The target is a helix-turn-helix domain-containing protein from Nocardia.

Target sequence: MVTQEEFDRQFGEPAAALRQRIEYQRMELAYTFGKSVRAARESRGWSVPGLARRARVSRAEIAAIEAGRSLPAAVTERVAATVGVRAPGVLGDSP

Starting antibody Fv, numbered sequentially along each chain: VH: QVQLQESGPGLVKPSETLSLTCTVSGGSINSLSYRFTWIRQSPGKGLEWIGHITYFGIASYNPSLKSRLTISIDTSKTQFSLKLSSVTAADTAIYYCVRSVRFDSDQIWGQGTMVTVSS VL: DIQMTQSPSSLSASVGDRVTITCQASQDIQYNLNWYQQKPGKAPKLLIYDAFKLETGVPSRFSGSGSGTDFTFTISSLQPEDIATYFCQHYFFFRSAFGGGTKVEIK

The predicted pose of the binder on its target:
Amino acid sequence: MVTQEEFDRQFGEPAAALRQRIEYQRMELAYTFGKSVRAARESRGWSVPGLARRARVSRAEIAAIEAGRSLPAAVTERVAATVGVRAPGVLGDSP
Amino acid sequence: QVQLQESGPGLVKPSETLSLTCTVSGGSINSLSYRFTWIRQSPGKGLEWIGHITYFGIASYNPSLKSRLTISIDTSKTQFSLKLSSVTAADTAIYYCVRSVRFDSDQIWGQGTMVTVSS
Amino acid sequence: DIQMTQSPSSLSASVGDRVTITCQASQDIQYNLNWYQQKPGKAPKLLIYDAFKLETGVPSRFSGSGSGTDFTFTISSLQPEDIATYFCQHYFFFRSAFGGGTKVEIK
Repeated sequence: MVTQEEFDRQFGEPAAALRQRIEYQRMELAYTFGKSVRAARESRGWSVPGLARRARVSRAEIAAIEAGRSLPAAVTERVAATVGVRAPGVLGDSP
Repeated sequence: QVQLQESGPGLVKPSETLSLTCTVSGGSINSLSYRFTWIRQSPGKGLEWIGHITYFGIASYNPSLKSRLTISIDTSKTQFSLKLSSVTAADTAIYYCVRSVRFDSDQIWGQGTMVTVSS
Repeated sequence: DIQMTQSPSSLSASVGDRVTITCQASQDIQYNLNWYQQKPGKAPKLLIYDAFKLETGVPSRFSGSGSGTDFTFTISSLQPEDIATYFCQHYFFFRSAFGGGTKVEIK
């Protein structure tokens, strides 16, 4: 049996609610990535400038990522590869 | 200081619906980062994450319970709720409600409420 | 979905011993793992978050390590008050699950 909430999630959400859920998911992906980057950096004993040098990005870009902001894919992919975490933008791959 | 309190019947008959409410007092529920979570614990299964909801109604459920489970939130009453249908003895447990900043900080746990499923 | 395999299910050790508990996730969860202590009749208490970060007020004999799929919780020198059941919990993305728990007793 499908509850009304399950039905609304799957089949009948209004366009505004769908947009809000997509925005929420995007914000949560960015937050999760930033947290993982910070944890990986700290586990290696690297400073923010140290990670910035290794990833060839600015210190401000590292600070923004670790604060949960979305940055261009090229920047985030380079940082992800440098610290050994998964880059953002993969929805539902690891729910 | 923020406090969470579970409430609901302690005894539920098999095949009926288990319904619990968690009341949040002494604080807000309207942050995008808050998660309102139900967790249960039984002698046979240990700790089991049931699911959570955001204050604007996006829920996530344990796949093993999803077909019987609804979590909802009423922001005007500062409450969130659990409904689990078609209960059996396997649903007998202590039920906890939790508010957290996502999963990893500012965790506030209720005291827990025992629910027994029995004739 | 992501399953957590915790081992051992129980252990017995002497005061002062180093105790090690492991959790394995069925998928890469990066650093999204908590460790809890639970004493009888009480709600679980968070000890470690983000796999290795110690919660405020938790004694330094407790530690966590690992990332990805393999995680370790360590009590460097077991104390009598550490008799409890310990749980790992992943919180990757929009879901969570607990490990089966490890009951720690004093010999």

Every structure and outcome here is a computational prediction of the interface, and none is a laboratory measurement.

## Candidate 1: heavy L32N, light Q30E

With heavy L32N and light Q30E, the design ranks higher than the starting one. In CDR-H1, heavy L32 only grazes target M27, and asparagine makes no lasting contact. In CDR-L1, light E30 keeps the glutamine's hydrogen bond to target S36, while also packing against V85 and hydrogen bonding to the R86 backbone. That grip on a target loop is the likelier source of the gain, though the mutations arrive together. This candidate becomes the template for further changes.

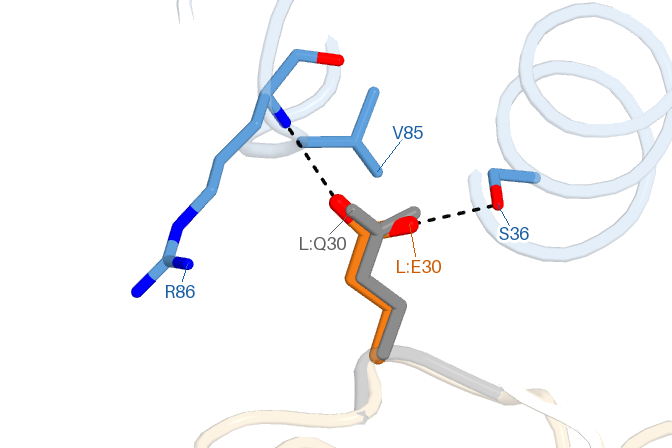
Light Q30E beside target S36, V85 and R86, with the old side chain in gray, the new one in orange and target residues in blue. Here and below, any dashes link polar atoms that lie close in one sampled model; some don't hold up in repeat predictions, and the text doesn't count them.

## Candidate 2: light N32R, light F52Y

Combining light N32R with light F52Y ranks far lower, and the complex cannot be modelled with confidence. In the template, light N32 brushes target K35 and S36, while light F52 in CDR-L2 rests on A39, E42 and S43. A long, positive arginine beside target K35 could bring crowding and repulsion, but the tyrosine's role is unknown.

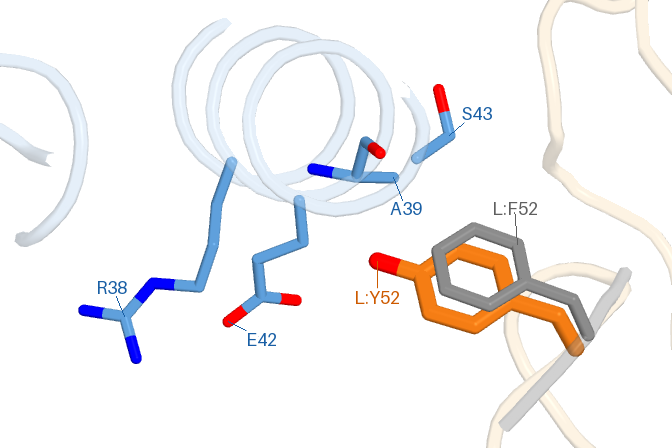
Light F52Y laid onto the template's pose, near target R38, A39, E42 and S43.

## Candidate 3: heavy R102K, heavy D104I

The CDR-H3 pair heavy R102K and D104I is inferior by the score. Lysine does what arginine did, forming a salt bridge with target E28 and packing on Y31. Isoleucine cannot replace the aspartate's salt bridge to target K35 and finds no steady partner. That is the visible loss, though it may not be the whole cause.

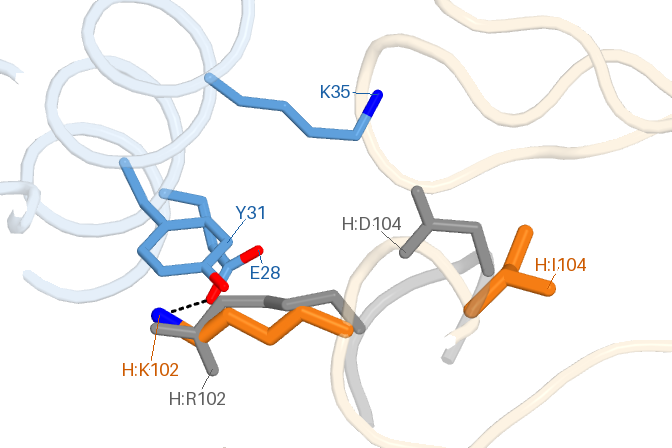
Heavy R102K and D104I with target E28, Y31 and K35.

## Candidate 4: heavy R35V, light F93A

Heavy R35V together with light F93A ranks lower. Heavy R35 in CDR-H1 forms a salt bridge with target E28 and both packs against and hydrogen bonds to Y24. Short, uncharged valine does none of this. In CDR-L3, light F93 packs on target L91, which alanine hardly reaches. Either truncation could be costly.

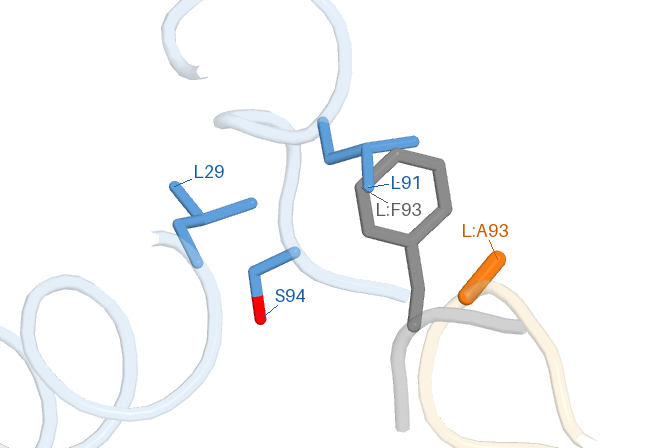
Light F93A near target L29, L91 and S94.

## Candidate 5: light I29V, light F93L

Light I29V and F93L give a design that is superior by the score, and both pass into the template. Light I29 has no stable target contact, and valine only skims R86. Leucine preserves the phenylalanine's packing on target L91, suggesting that this spot needs some hydrophobic bulk but no aromatic ring. Such small contact changes leave the gain largely unexplained.

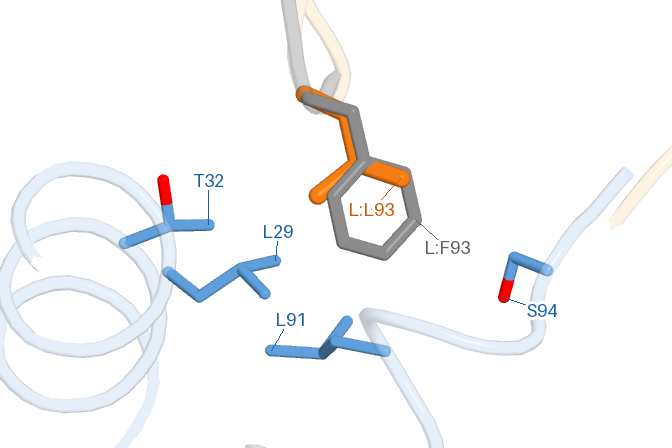
Light F93L among target L29, T32, L91 and S94.

## Candidate 6: heavy S60D

On its own, heavy S60D ranks higher. The serine in CDR-H2 has no steady contact, whereas aspartate forms a salt bridge with target R21, hydrogen bonds to Y24 and packs against it. Its carboxylate appears well suited to the neighboring positive charge and tyrosine hydroxyl.

Nearby, heavy H52 gains a hydrogen bond to target Y24 as heavy R35 lets go of that residue, and light Y91 loses a hydrogen bond to target K35. Heavy D60 joins the template.

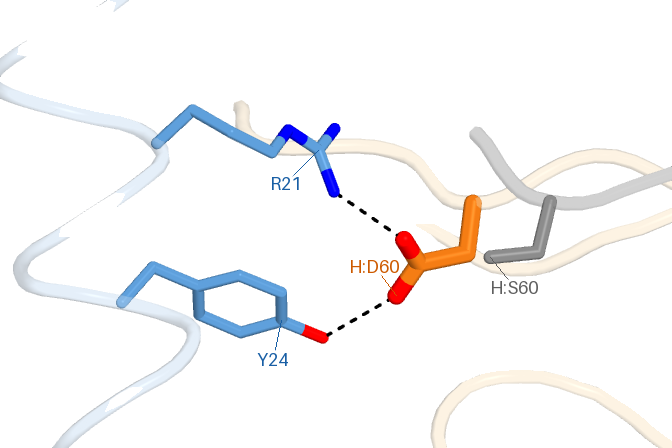
Heavy S60D with target R21 and Y24.

## Candidate 7: light Y31A, light F92L

The score finds light Y31A with light F92L far inferior. Light Y31 lies across target A39, A40 and S43 and hydrogen bonds to S43, all of which alanine gives up. Light F92 packs on target T32, R86 and L91, while leucine just brushes R86. Light L93 picks up target L29, but light K53 loses its salt bridge to E42. Removing both rings seems to loosen the light chain's fit.

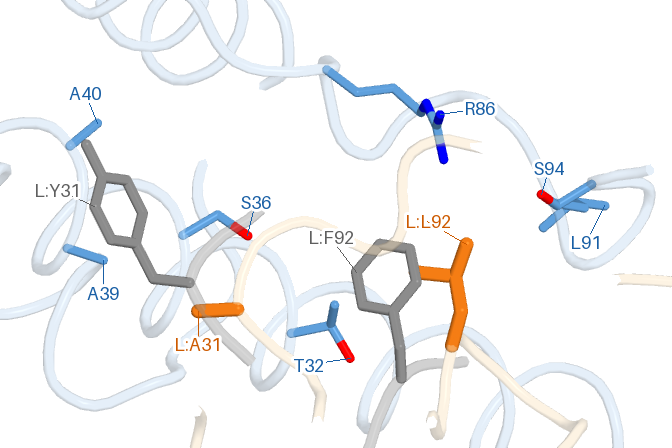
Light Y31A and F92L with target T32, S36, A39, A40, R86, L91 and S94.

## Candidate 8: heavy R102I, light F94M

Heavy R102I paired with light F94M ranks higher and becomes the template. Isoleucine keeps the packing on target Y31 but drops the salt bridge to E28. Flexible methionine covers target Y24, Q25 and E28, as phenylalanine did.

Elsewhere, heavy F103 settles against target Y31 and A67, and heavy F56 against M27. This added nonpolar packing may explain the gain, though neither mutation can claim it alone. Heavy D104 also loses its salt bridge to target K35, so that bridge is evidently dispensable here.

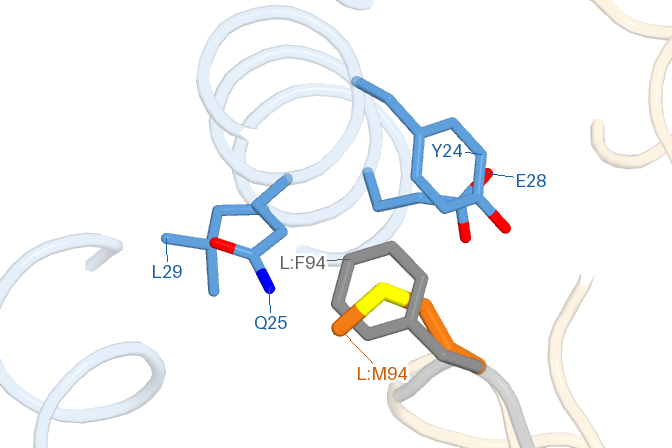
Light F94M beside target Y24, Q25, E28 and L29.

## Candidate 9: heavy N32R, light E30Q

Heavy N32R with the reversion light E30Q is inferior by the score. In the template, heavy N32 now packs on target M27, and arginine does too. Light E30 has by now added a salt bridge and packing with target R86. Glutamine keeps the hydrogen bond to S36 but loses V85 and R86. The acid probably matters, although other contacts also shift, including a lost hydrogen bond from light N32 to target K35.

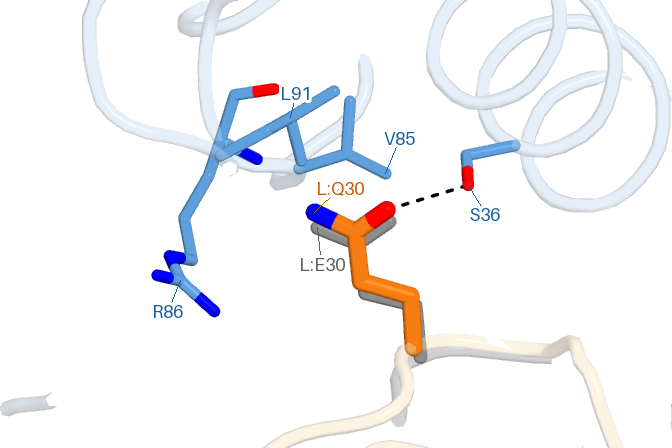
Light E30Q near target S36, V85, R86 and L91.

## Candidate 10: light D28N, light Y31K

Light D28N plus light Y31K ranks much lower and yields no reliable binding pose. In the template, light D28 holds target R86 through a salt bridge, packing and a backbone hydrogen bond. Asparagine removes the negative charge, while lysine replaces the ring that covers target A39, A40 and S43. Both plausibly hurt, but there are no dependable new contacts to compare.

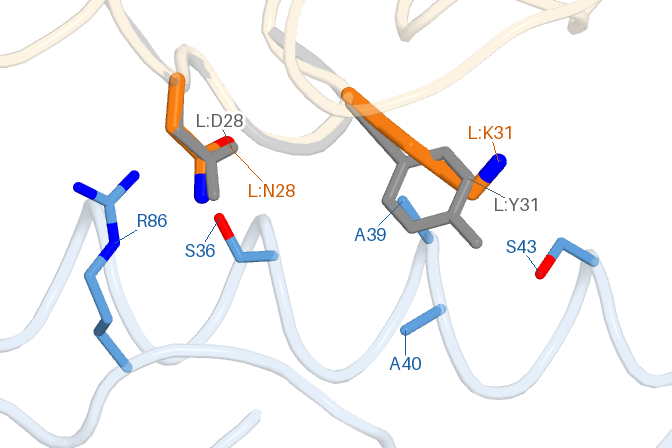
Light D28N and Y31K laid onto the template's pose, with target S36, A39, A40, S43 and R86.

## Candidate 11: light E30F, light F92Y

With light E30F and F92Y, the design is far inferior by the score. Phenylalanine at light 30 still packs on target V85 and R86, but cannot supply the glutamate's hydrogen bonds or salt bridge. Tyrosine at light 92 keeps target T32 and loses R86 and L91, and light D28 also releases R86. Packing alone appears a poor substitute for the polar network around this arginine.

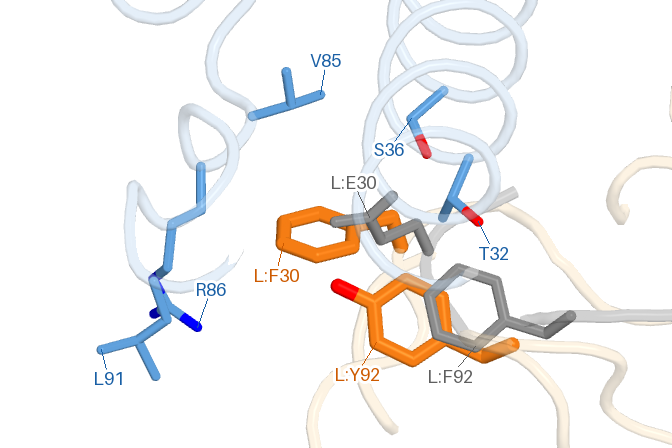
Light E30F and F92Y with target T32, S36, V85, R86 and L91.

## Candidate 12: light F52H, light M94F

Light F52H alongside the reversion light M94F ranks lower. Smaller and more polar than phenylalanine, histidine retains target S43 but leaves A39 and E42. At light 94, phenylalanine meets target Y24, Q25 and E28 just as methionine does. The contacts point toward light 52, without excluding a cost from the reversion.

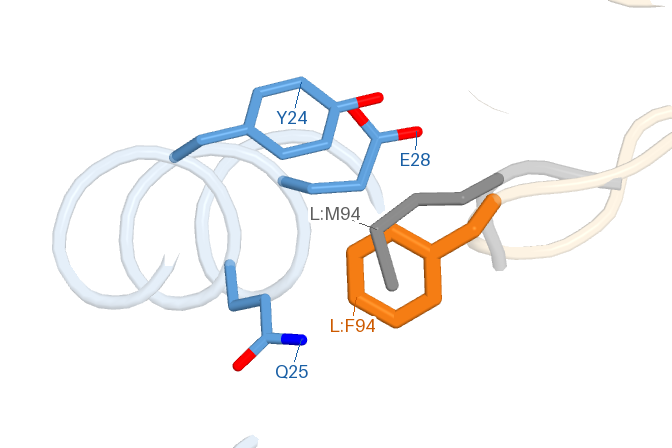
Light M94F against target Y24, Q25 and E28.

## Candidate 13: heavy D60N, light F52L

A design carrying heavy D60N and light F52L ranks far lower. Neutral asparagine reduces the salt bridge with target R21 to a hydrogen bond and loses Y24. Leucine only grazes target A39 and S43, where phenylalanine packed. Light D28 and E30 also lose packing on target R86. Despite new contacts with target K35, both chains seem less well seated.

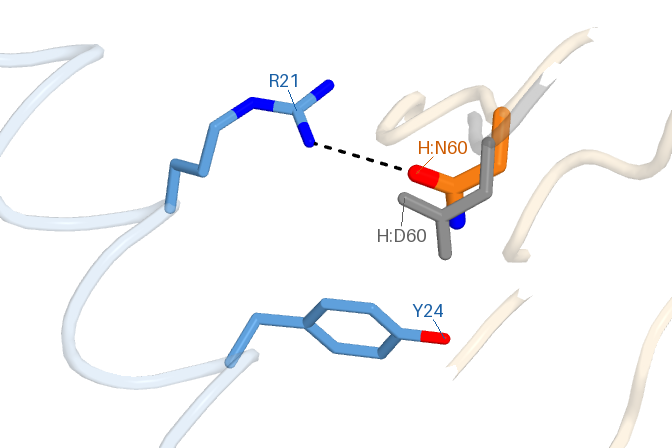
Heavy D60N with target R21 and Y24.

## Candidate 14: heavy S33N

Heavy S33N ranks about level with the template and is not kept. The serine in CDR-H1 sits at the edge of target Y31, and the longer asparagine hydrogen bonds to it. The new bond brings no clear benefit, perhaps because it merely replaces one with water.

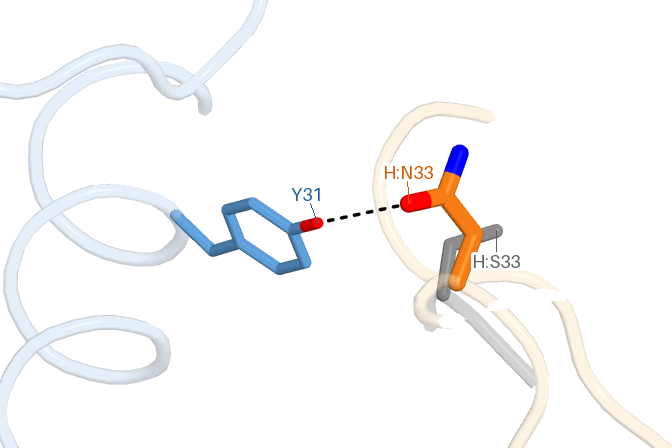
Heavy S33N next to target Y31.

## Candidate 15: heavy R35Y

Heavy R35Y alone is inferior by the score. Tyrosine loses the salt bridge to target E28 and makes no steady contact. Heavy D60 also loses target R21 and Y24 and ends up near the like-charged E28, and new CDR-H3 contacts with target K35 do not compensate. The arginine probably both pairs with E28 and shields it from heavy D60. Valine's earlier showing also fits a need for positive charge here.

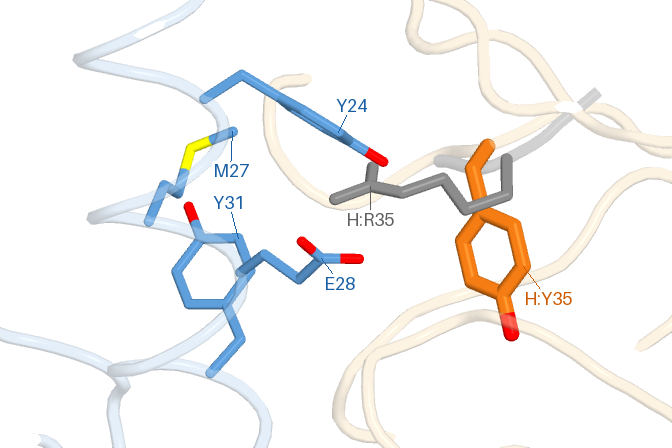
Heavy R35Y near target Y24, M27, E28 and Y31.

## Candidate 16: light Y31F, light F92Y

Moving a hydroxyl, through light Y31F and F92Y, gives a candidate that ranks lower. Light F31 still covers target A39, A40 and S43 but cannot hydrogen bond to S43. Light Y92 keeps target T32 and R86 and adds a hydrogen bond to R86, yet loses L91, while light E30 stops packing on R86. Both candidates with light Y92 lose target L91, hinting that this spot prefers a nonpolar ring.

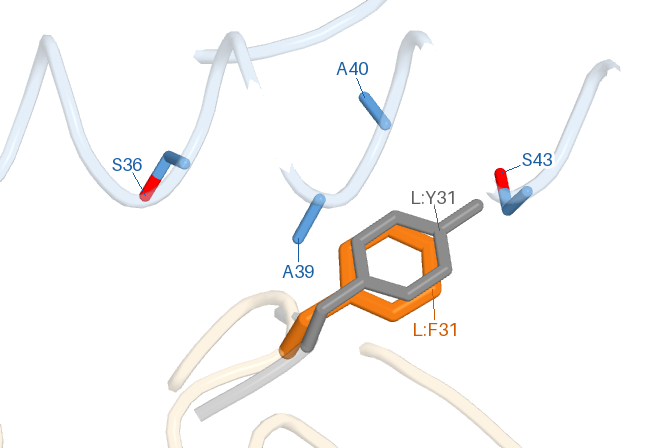
Light Y31F with target S36, A39, A40 and S43.

## Candidate 17: heavy I58V

The score hardly separates heavy I58V from the template, so isoleucine stays. Both side chains pack on target Q20, R21 and Y24, and with valine, heavy F56 gains a backbone hydrogen bond to Q20. This CDR-H2 position seems to accept either branched hydrophobic residue.

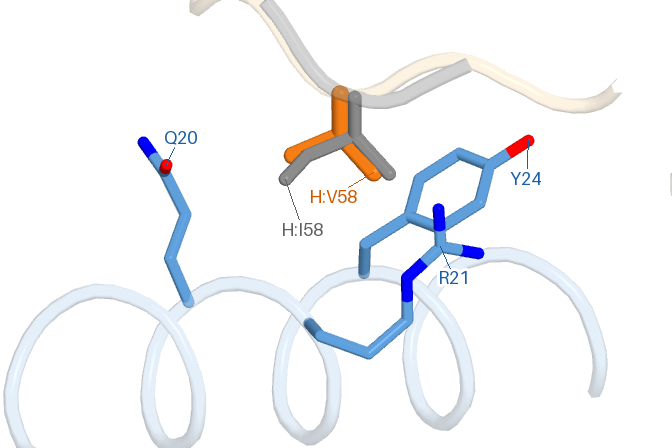
Heavy I58V against target Q20, R21 and Y24.

## Candidate 18: light E30K

By itself, light E30K ranks far lower, leaving no trustworthy model of the complex. Glutamate links target S36, V85 and R86, whereas lysine would set a positive charge beside R86. Repulsion is a likely explanation, and together with the glutamine and phenylalanine variants, this argues for an acid here.

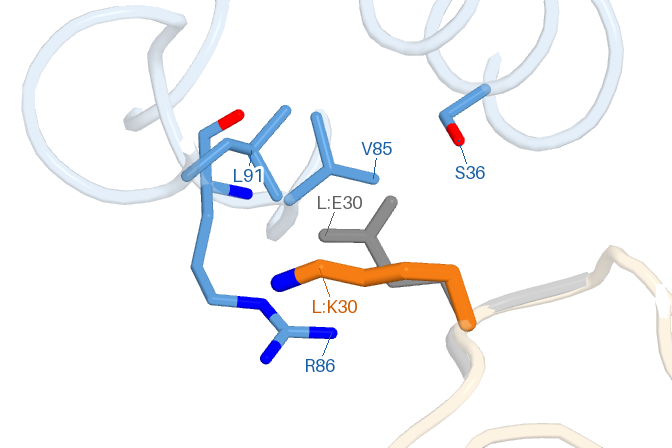
Light E30K laid onto the template's pose, near target S36, V85, R86 and L91.

## The resulting design

Candidate 8 is the best overall, ranking far higher than the start, with a confidently predicted interface. It carries heavy L32N, S60D and R102I, and light I29V, Q30E, F93L and F94M.

Final sequence: VH: QVQLQESGPGLVKPSETLSLTCTVSGGSINSNSYRFTWIRQSPGKGLEWIGHITYFGIADYNPSLKSRLTISIDTSKTQFSLKLSSVTAADTAIYYCVRSVIFDSDQIWGQGTMVTVSS VL: DIQMTQSPSSLSASVGDRVTITCQASQDVEYNLNWYQQKPGKAPKLLIYDAFKLETGVPSRFSGSGSGTDFTFTISSLQPEDIATYFCQHYFLMRSAFGGGTKVEIK

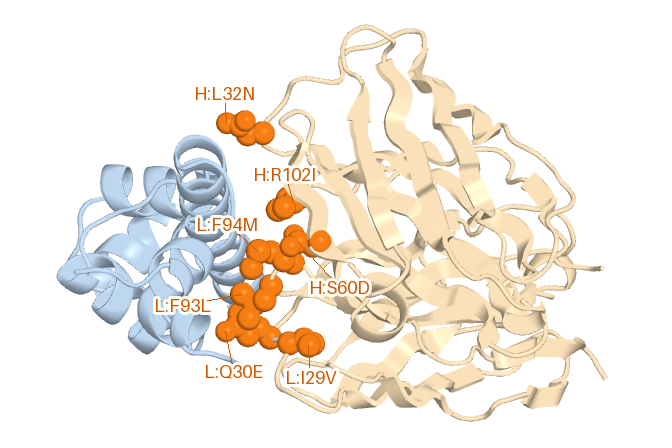
The final complex, with the target in pale blue, the binder in pale orange and side chains that differ from the start as orange spheres.

## What this target wants

The predictions favor well-placed complementary charges. Target R86 takes acids at light 28 and 30, target R21 an aspartate at heavy 60, and target E28 an arginine at heavy 35. Light E30, heavy D60 and heavy R35 have the firmest support, since each position is also mutated alone. Light D50 and K53 pair with target K35 and E42 but go untested.

Between these charges, the models favor broad packing. Tyrosine at light 31 and phenylalanine at light 52 cover the target helix around A39 and S43, while phenylalanine at light 92 and leucine at light 93 meet target T32 and L91. Heavy F56, heavy I58 and light M94 surround target Y24, and heavy I102 and F103 rest on target Y31. The evidence for these preferences is softer, coming mostly from paired mutations or contacts alone.

The predictions argue against neutralizing the key charges, putting lysine beside target R86, or shrinking or replacing the rings at light 31, 52 and 92. They give little reason to chase every possible polar contact: an extra hydrogen bond from heavy 33 changes little, and the best design does without the original CDR-H3 salt bridges.